Client: How does a binder hold a site that combines an open strand edge, with backbone groups needing partners, and a greasy helix face bordered by arginines? The target is an HTH iclR-type domain-containing protein from Actinophytocola.

Target sequence: MTAEPLVAQAGSSCRSVRNAFRLLELLSANPNGMRLARLVDRTGLPKSSVHRILGTLQDMDVVWRDEDDGVYRLTGSWHEVVSPRRRSEFSAPVLSHDGRQVAGLTLRLRGHVSPGAPSERLTRLVTDLAHAVSRRIRP

Starting minibinder: SLRFRLRNDPGEGPTYTLRTPVPGPRPRQRVRARASYDPSTNTQRREFEFENPNGEGFTIIFELTFPEGYTPDFPFDFEAEEEEEEQ

Consultant: The structures here are computed, so every binding outcome is a prediction rather than a measurement. The binder lays its fifth strand along target residues Gly104 to His112, while nonpolar side chains cover the target helix around Leu125, Leu129 and Val133. All changes are in the binder; residues numbered above 100 are always the target's.

Client: Take Gly55 to Glu, Ile60 to Tyr and Leu64 to His, all in that strand. Gly55 has no lasting contact, Ile60 meets target Leu109, and Leu64 meets Leu105 and Val133. True or false: these changes would favor binding.

Consultant: False; they are predicted to disfavor it strongly. No reliable pose emerges, so the new contacts are unknown. Polar rings may fit poorly against this greasy surface, but no single change can be blamed.

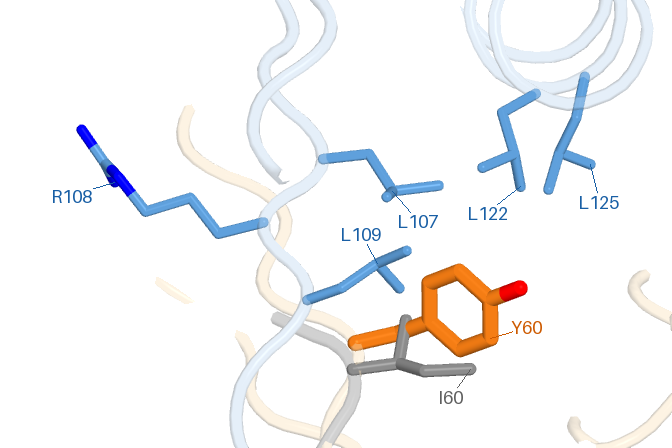
Ile60 to Tyr on the earlier pose, with the old side chain gray, the new orange, and target Leu107, Arg108, Leu109, Leu122 and Leu125 blue. The close-ups each come from a single predicted structure, whose polar contacts are dashed; only those that persist from model to model count as bonds in the text.

Client: In the loops, consider Glu12 to Ser, Pro67 to Ala and Phe74 to His. Glu12 has no regular partner, Pro67 rests on target Val102, and Phe74 on Arg136. Does this variant gain or lose affinity?

Consultant: It gains predicted affinity and becomes the current lead. Ala67 still touches Val102 and adds a backbone hydrogen bond to it, plausibly through the amide hydrogen that proline lacks. His74 hydrogen-bonds to Arg136, while Ser12 stays unengaged. This comparison cannot divide the credit.

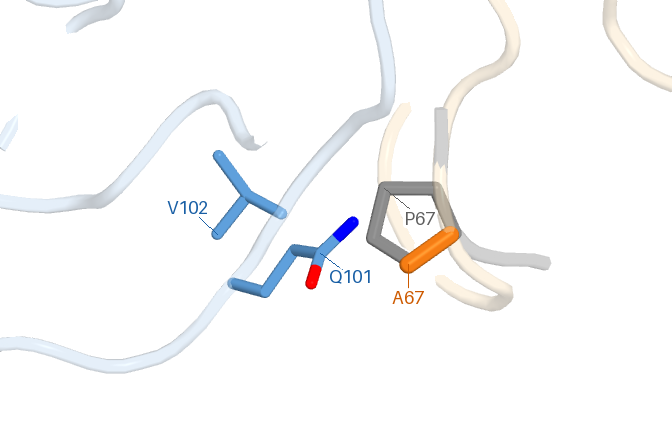
Pro67 to Ala beside target Gln101 and Val102.

Client: Pro14, in the second strand, now grazes target Arg135. Tag Pro14 to Asp as better, worse or tie.

Consultant: Better, by prediction, so Asp14 joins the current lead. It forms a salt bridge with target Arg121, which also hydrogen-bonds to the backbone of binder Thr15. Pairing that charge probably outweighs the losses, which include the bond from His74 to Arg136.

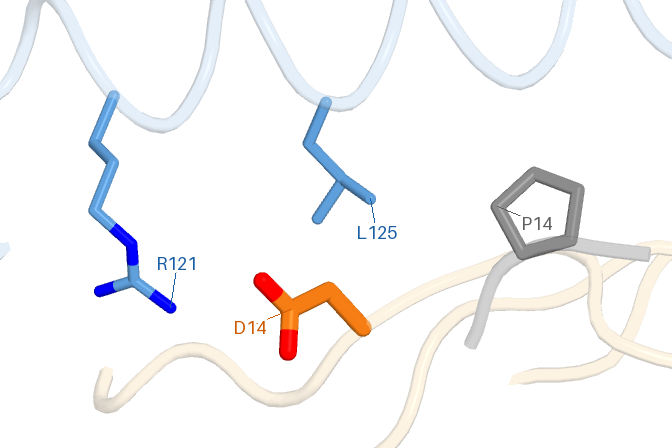
Pro14 to Asp with target Arg121 and Leu125.

Client: Loop residue Thr20 brushes target His112 and Val113. Is Thr20 to Arg predicted to improve on the current lead?

Consultant: No, roughly equal, so Thr20 stays. Arginine makes the same faint contacts, apparently finding no partner for its charge.

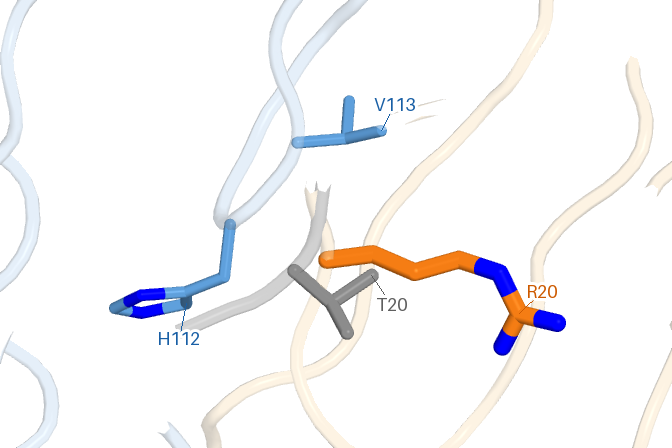
Thr20 to Arg near target His112 and Val113.

Client: Loop residue Gly13 skims target Leu125 and Leu129, loop residue Pro21 leans on His112, and Thr59 pairs its strand backbone with Arg110. Is binding lower or higher after Gly13 to Val, Pro21 to His and Thr59 to Ser?

Consultant: Lower, in the model. Val13 has no stable contact, while His21 and Ser59 retain their predecessors' partners. Replacing glycine and proline may disturb loop shape, though the contacts identify no culprit.

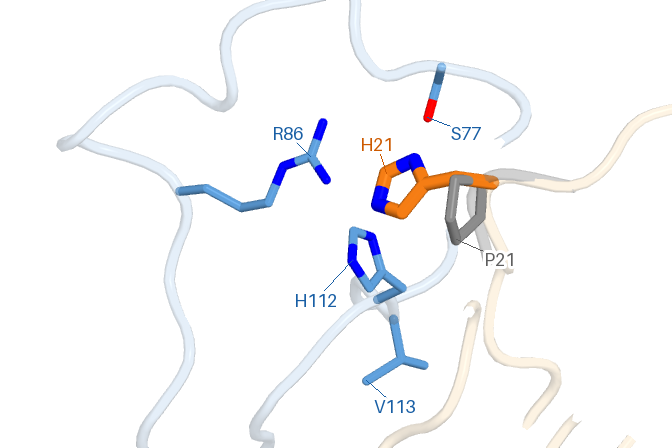
Pro21 to His with target Ser77, Arg86, His112 and Val113.

Client: Loop residue Asp9 touches target Ala132 and salt-bridges Arg135. In the pairing strand, Ile61 lies against Arg108 and Arg110, and Glu63 salt-bridges Arg108. My budget covers only improvements. Does Asp9 to Gly with Ile61 to Gly and Glu63 to Asn qualify?

Consultant: It doesn't; predicted binding falls steeply. The backbone bonds at 61 and 63 survive, but those side-chain contacts vanish, the pose shifts, and binder Asp14 loses Arg121. Together, this suggests that strand pairing needs support from side chains engaging the arginines.

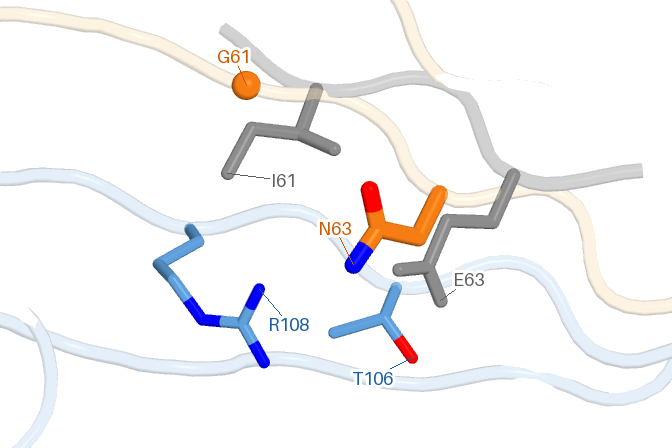
Glu63 to Asn and Ile61 to Gly opposite target Thr106 and Arg108.

Client: Along that strand, Thr59 pairs with target Arg110, Ile60 lightly touches Leu107 through Leu109, and Phe62 presses on Leu107 and Leu129. True or false: Thr59 to Glu, Ile60 to Met and Phe62 to Val would together favor binding.

Consultant: False; they are expected to disfavor it. In a shifted pose, Glu59 salt-bridges Arg110 and Met60 settles against Leu107 and Leu109, but Val62 only grazes Leu105 and Thr106. Losing the ring that spans target strand and helix may cost more than the additions repay.

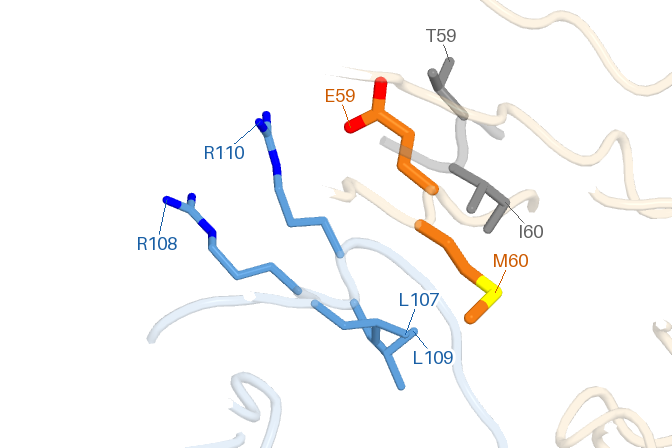
Thr59 to Glu and Ile60 to Met along target Leu107 through Arg110.

Client: Loop residue Leu18 nestles against target Leu109 and Val113. Tell me whether Leu18 to Glu gains or loses affinity.

Consultant: It loses predicted affinity. The binder moves, and Glu18 lies against Leu125. A carboxylate probably pays a price for shedding water among these nonpolar groups.

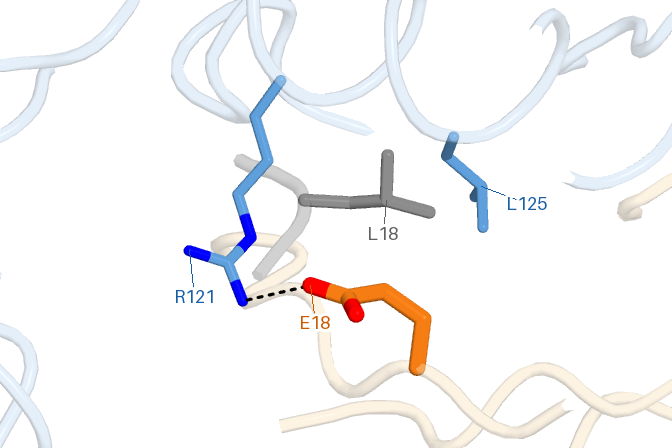
Leu18 to Glu with target Arg121 and Leu125.

Client: Asp73, in a loop, just reaches target Arg138. Is Asp73 to Glu better, worse or a tie?

Consultant: A predicted tie, so Asp73 stays. Glutamate also scarcely reaches Arg138; the same charge on a longer arm seems to add nothing.

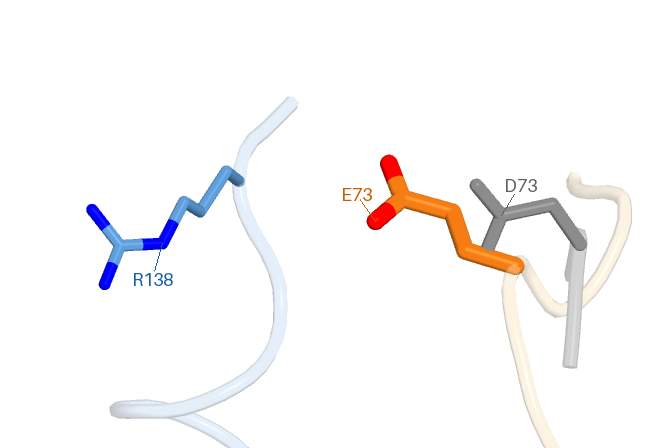
Asp73 to Glu near target Arg138.

Client: Phe78, in the sixth strand, covers target Leu105 and Val133. Would you expect Phe78 to Ile to improve on the current lead?

Consultant: No, a predicted step backward. Ile78 keeps only a glancing contact with Leu105, and the pose shifts. The smaller, branched side chain likely cannot fill the ring's space.

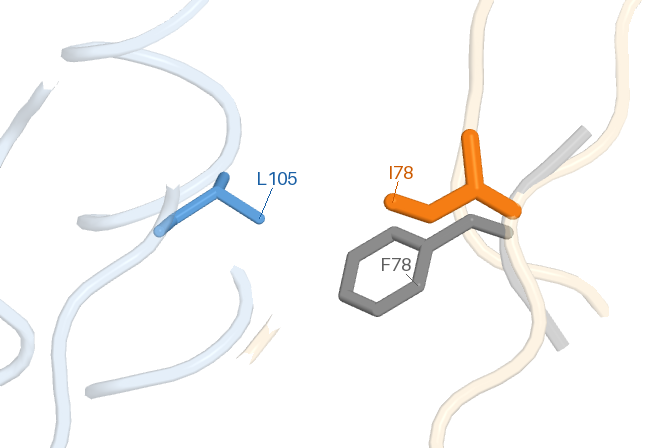
Phe78 to Ile beside target Leu105.

Client: Three loop residues make faint target contacts: Gly13 with Leu125 and Leu129, Thr20 with His112 and Val113, and His74 with Arg136. Is binding lower or higher after Gly13 to Tyr, Thr20 to Gln and His74 to Tyr?

Consultant: Lower, as computed. Tyr13 and Gln20 find no lasting partner, and Tyr74 remains marginal. The binder shifts, losing its Asn8 backbone bond to Arg136. Added bulk may reshape the loops without adding useful surface.

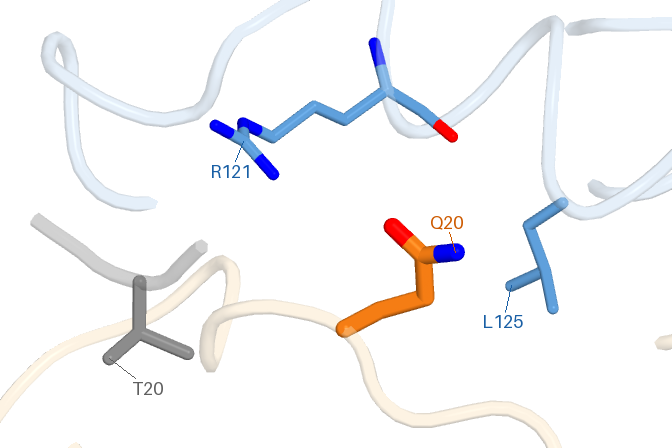
Thr20 to Gln with target Arg121 and Leu125.

Client: Pro21 rests against target His112. Does Pro21 to Thr qualify for my improvements-only budget?

Consultant: It doesn't; modelled binding goes down. Thr21 leaves His112 and merely brushes Pro118 and Arg121 in an altered pose. Proline's rigidity may position this loop, which would also fit the earlier variant containing His21.

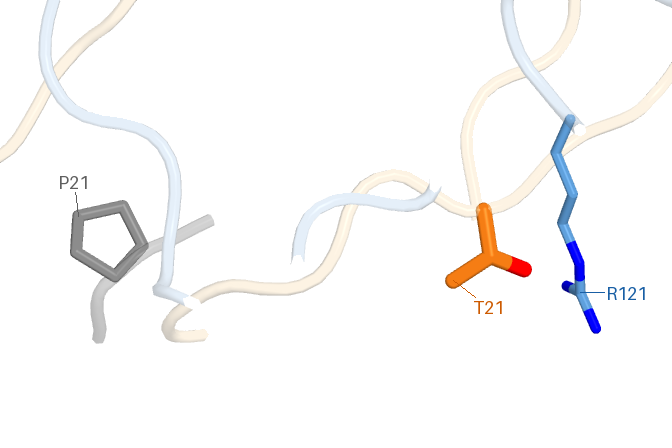
Pro21 to Thr near target Arg121.

Client: Ile60 has only light contact with target Leu107 through Leu109. True or false: Ile60 to Ala would favor binding.

Consultant: False; predicted binding weakens. Alanine keeps those light contacts, but binder Phe4 loses Leu107. Isoleucine's branching suits strands and may support neighboring packing. The variants containing Tyr60 and Met60 fit that idea without testing it separately.

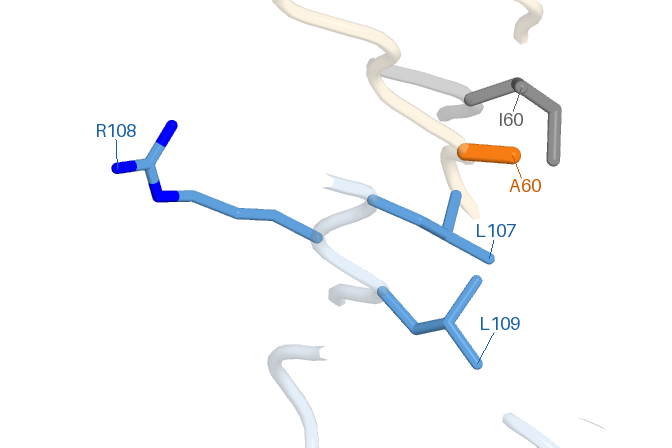
Ile60 to Ala opposite target Leu107, Arg108 and Leu109.

Client: Leu6, in the first strand, contacts target Ala132 and Val133. In the loops, Arg19 pairs backbones with Ser114, while Tyr70 touches Ile137 and hydrogen-bonds to the Arg138 backbone. Does combining Leu6 to Phe, Arg19 to Glu and Tyr70 to Leu gain or lose affinity?

Consultant: It loses a great deal of predicted affinity. Phe6 adds Leu129 and Arg136 to its contacts, but Glu19 disengages, Leu70 moves to Val102, and binder Phe4 leaves Leu107 and Leu125. Extra contact in one place apparently cannot offset the wider rearrangement, whichever change causes it.

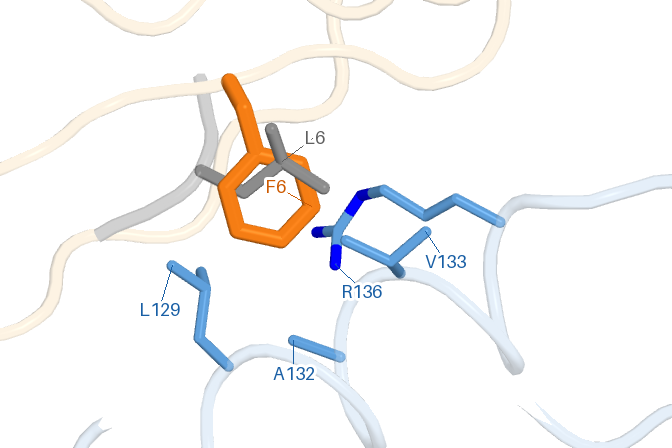
Leu6 to Phe among target Leu129, Ala132, Val133 and Arg136.

Client: His74 only skims target Arg136. Tag His74 to Phe, which restores the starting residue, as better, worse or tie.

Consultant: Worse, by a large predicted margin. Phe74 also skims Arg136, yet the pose shifts and binder Phe4 loses both target leucines. This isolates histidine as important in the current lead. Its local contacts don't explain why; perhaps its small polar ring helps set the loop.

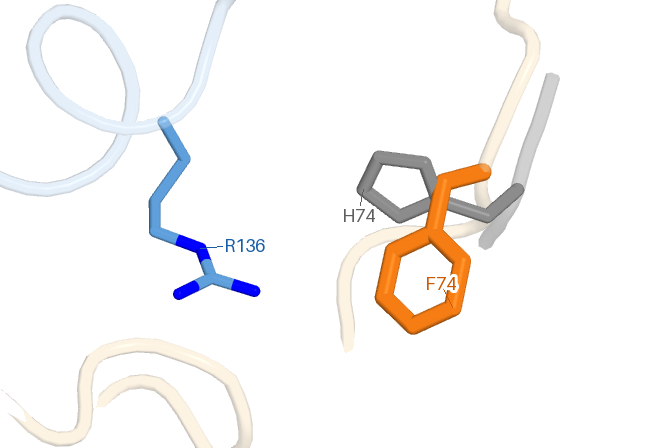
His74 to Phe beside target Arg136.

Client: Gly13 sits at the fringe of target Leu125 and Leu129. Is Gly13 to Tyr alone predicted to be an improvement?

Consultant: No, a large step backward. Tyr13 makes no stable contact, the binder shifts, and Asp9 loses target Ala132 and Arg135. The loop may need glycine's backbone freedom, consistent with the variant containing Val13. Tyr13 costs less alongside Gln20 and Tyr74, so context seems to matter.

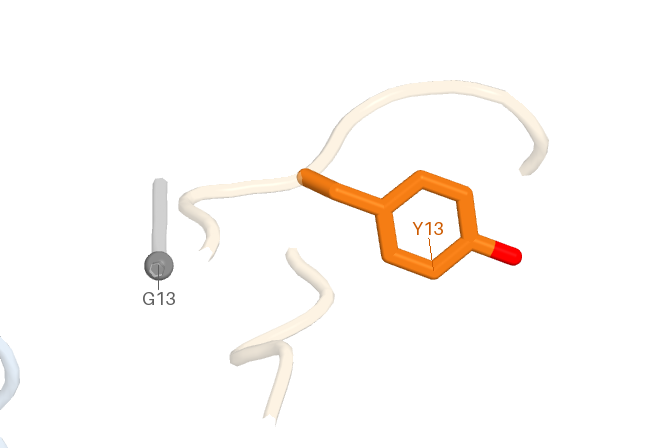
Gly13 to Tyr, with no target residue near enough to draw.

Client: Back to Leu18, against target Leu109 and Val113. Is binding lower or higher after Leu18 to Gly?

Consultant: Neither; predicted binding is essentially the same, and Leu18 stays. Gly18 grazes Leu125 in a shifted pose, where new contacts from binder Leu6 and Arg7 to Arg136 may compensate. Glutamate's penalty therefore probably reflects its charge more than the missing leucine.

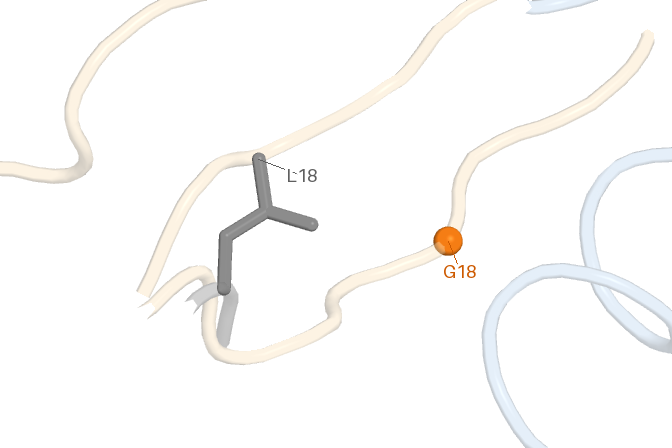
Leu18 to Gly, with no target residue within drawing range.

Client: Arg19 shares a backbone hydrogen bond with target Ser114. If I pay only for improved binding, does Arg19 to His qualify?

Consultant: It doesn't; predicted binding is flat. His19 keeps that bond, which likely explains the tolerance, though its loss in the variant containing Glu19 cautions against assuming any residue will do.

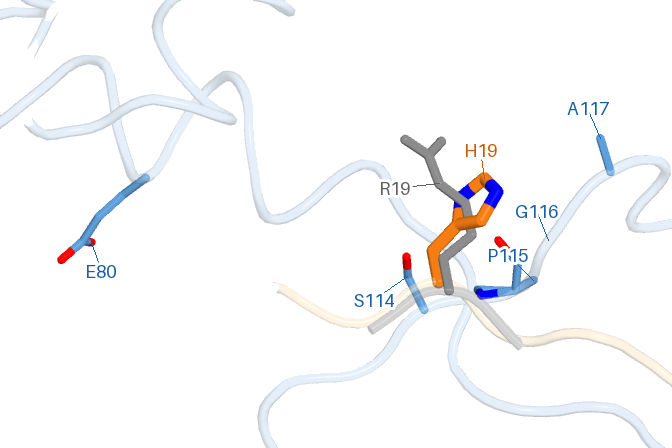
Arg19 to His with target Glu80 and Ser114 through Ala117.

Client: Which design comes out best overall?

Consultant: The one carrying Glu12 to Ser, Pro14 to Asp, Pro67 to Ala and Phe74 to His. Its predicted binding is far better than the starting design's, and its interface is confidently modelled.

Final sequence: SLRFRLRNDPGSGDTYTLRTPVPGPRPRQRVRARASYDPSTNTQRREFEFENPNGEGFTIIFELTFAEGYTPDHPFDFEAEEEEEEQ

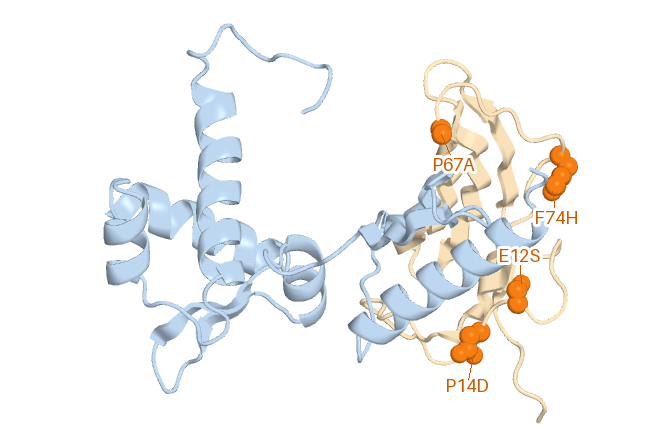
The final complex, with the target pale blue, the binder pale orange, and side chains that differ from the start as orange spheres.

Client: What does this target want from a binder?

Consultant: The predictions favor backbone pairing through binder positions 57, 59, 61, 63 and 65, extended to target Val102 by Ala67. Beside it, they favor substantial nonpolar side chains over the target's leucines and Val133: Phe4, Leu6, Phe62, Leu64, Phe76 and Phe78, supported by Ile60. Of these, only Phe78 and Ile60 are tested singly.

Around the rim, they favor acids facing target arginines: Asp14 with Arg121 most clearly, and probably Asp9 with Arg135 and Glu63 with Arg108. They also favor keeping Gly13, Pro21 and His74, whose modest contacts understate their apparent value.

The changes to avoid are shrinking the nonpolar side chains on the strands, putting an acid at 18, and adding bulk at 13. His19, Arg20, Glu73 and Gly18 are each tolerated, but bring no predicted gain.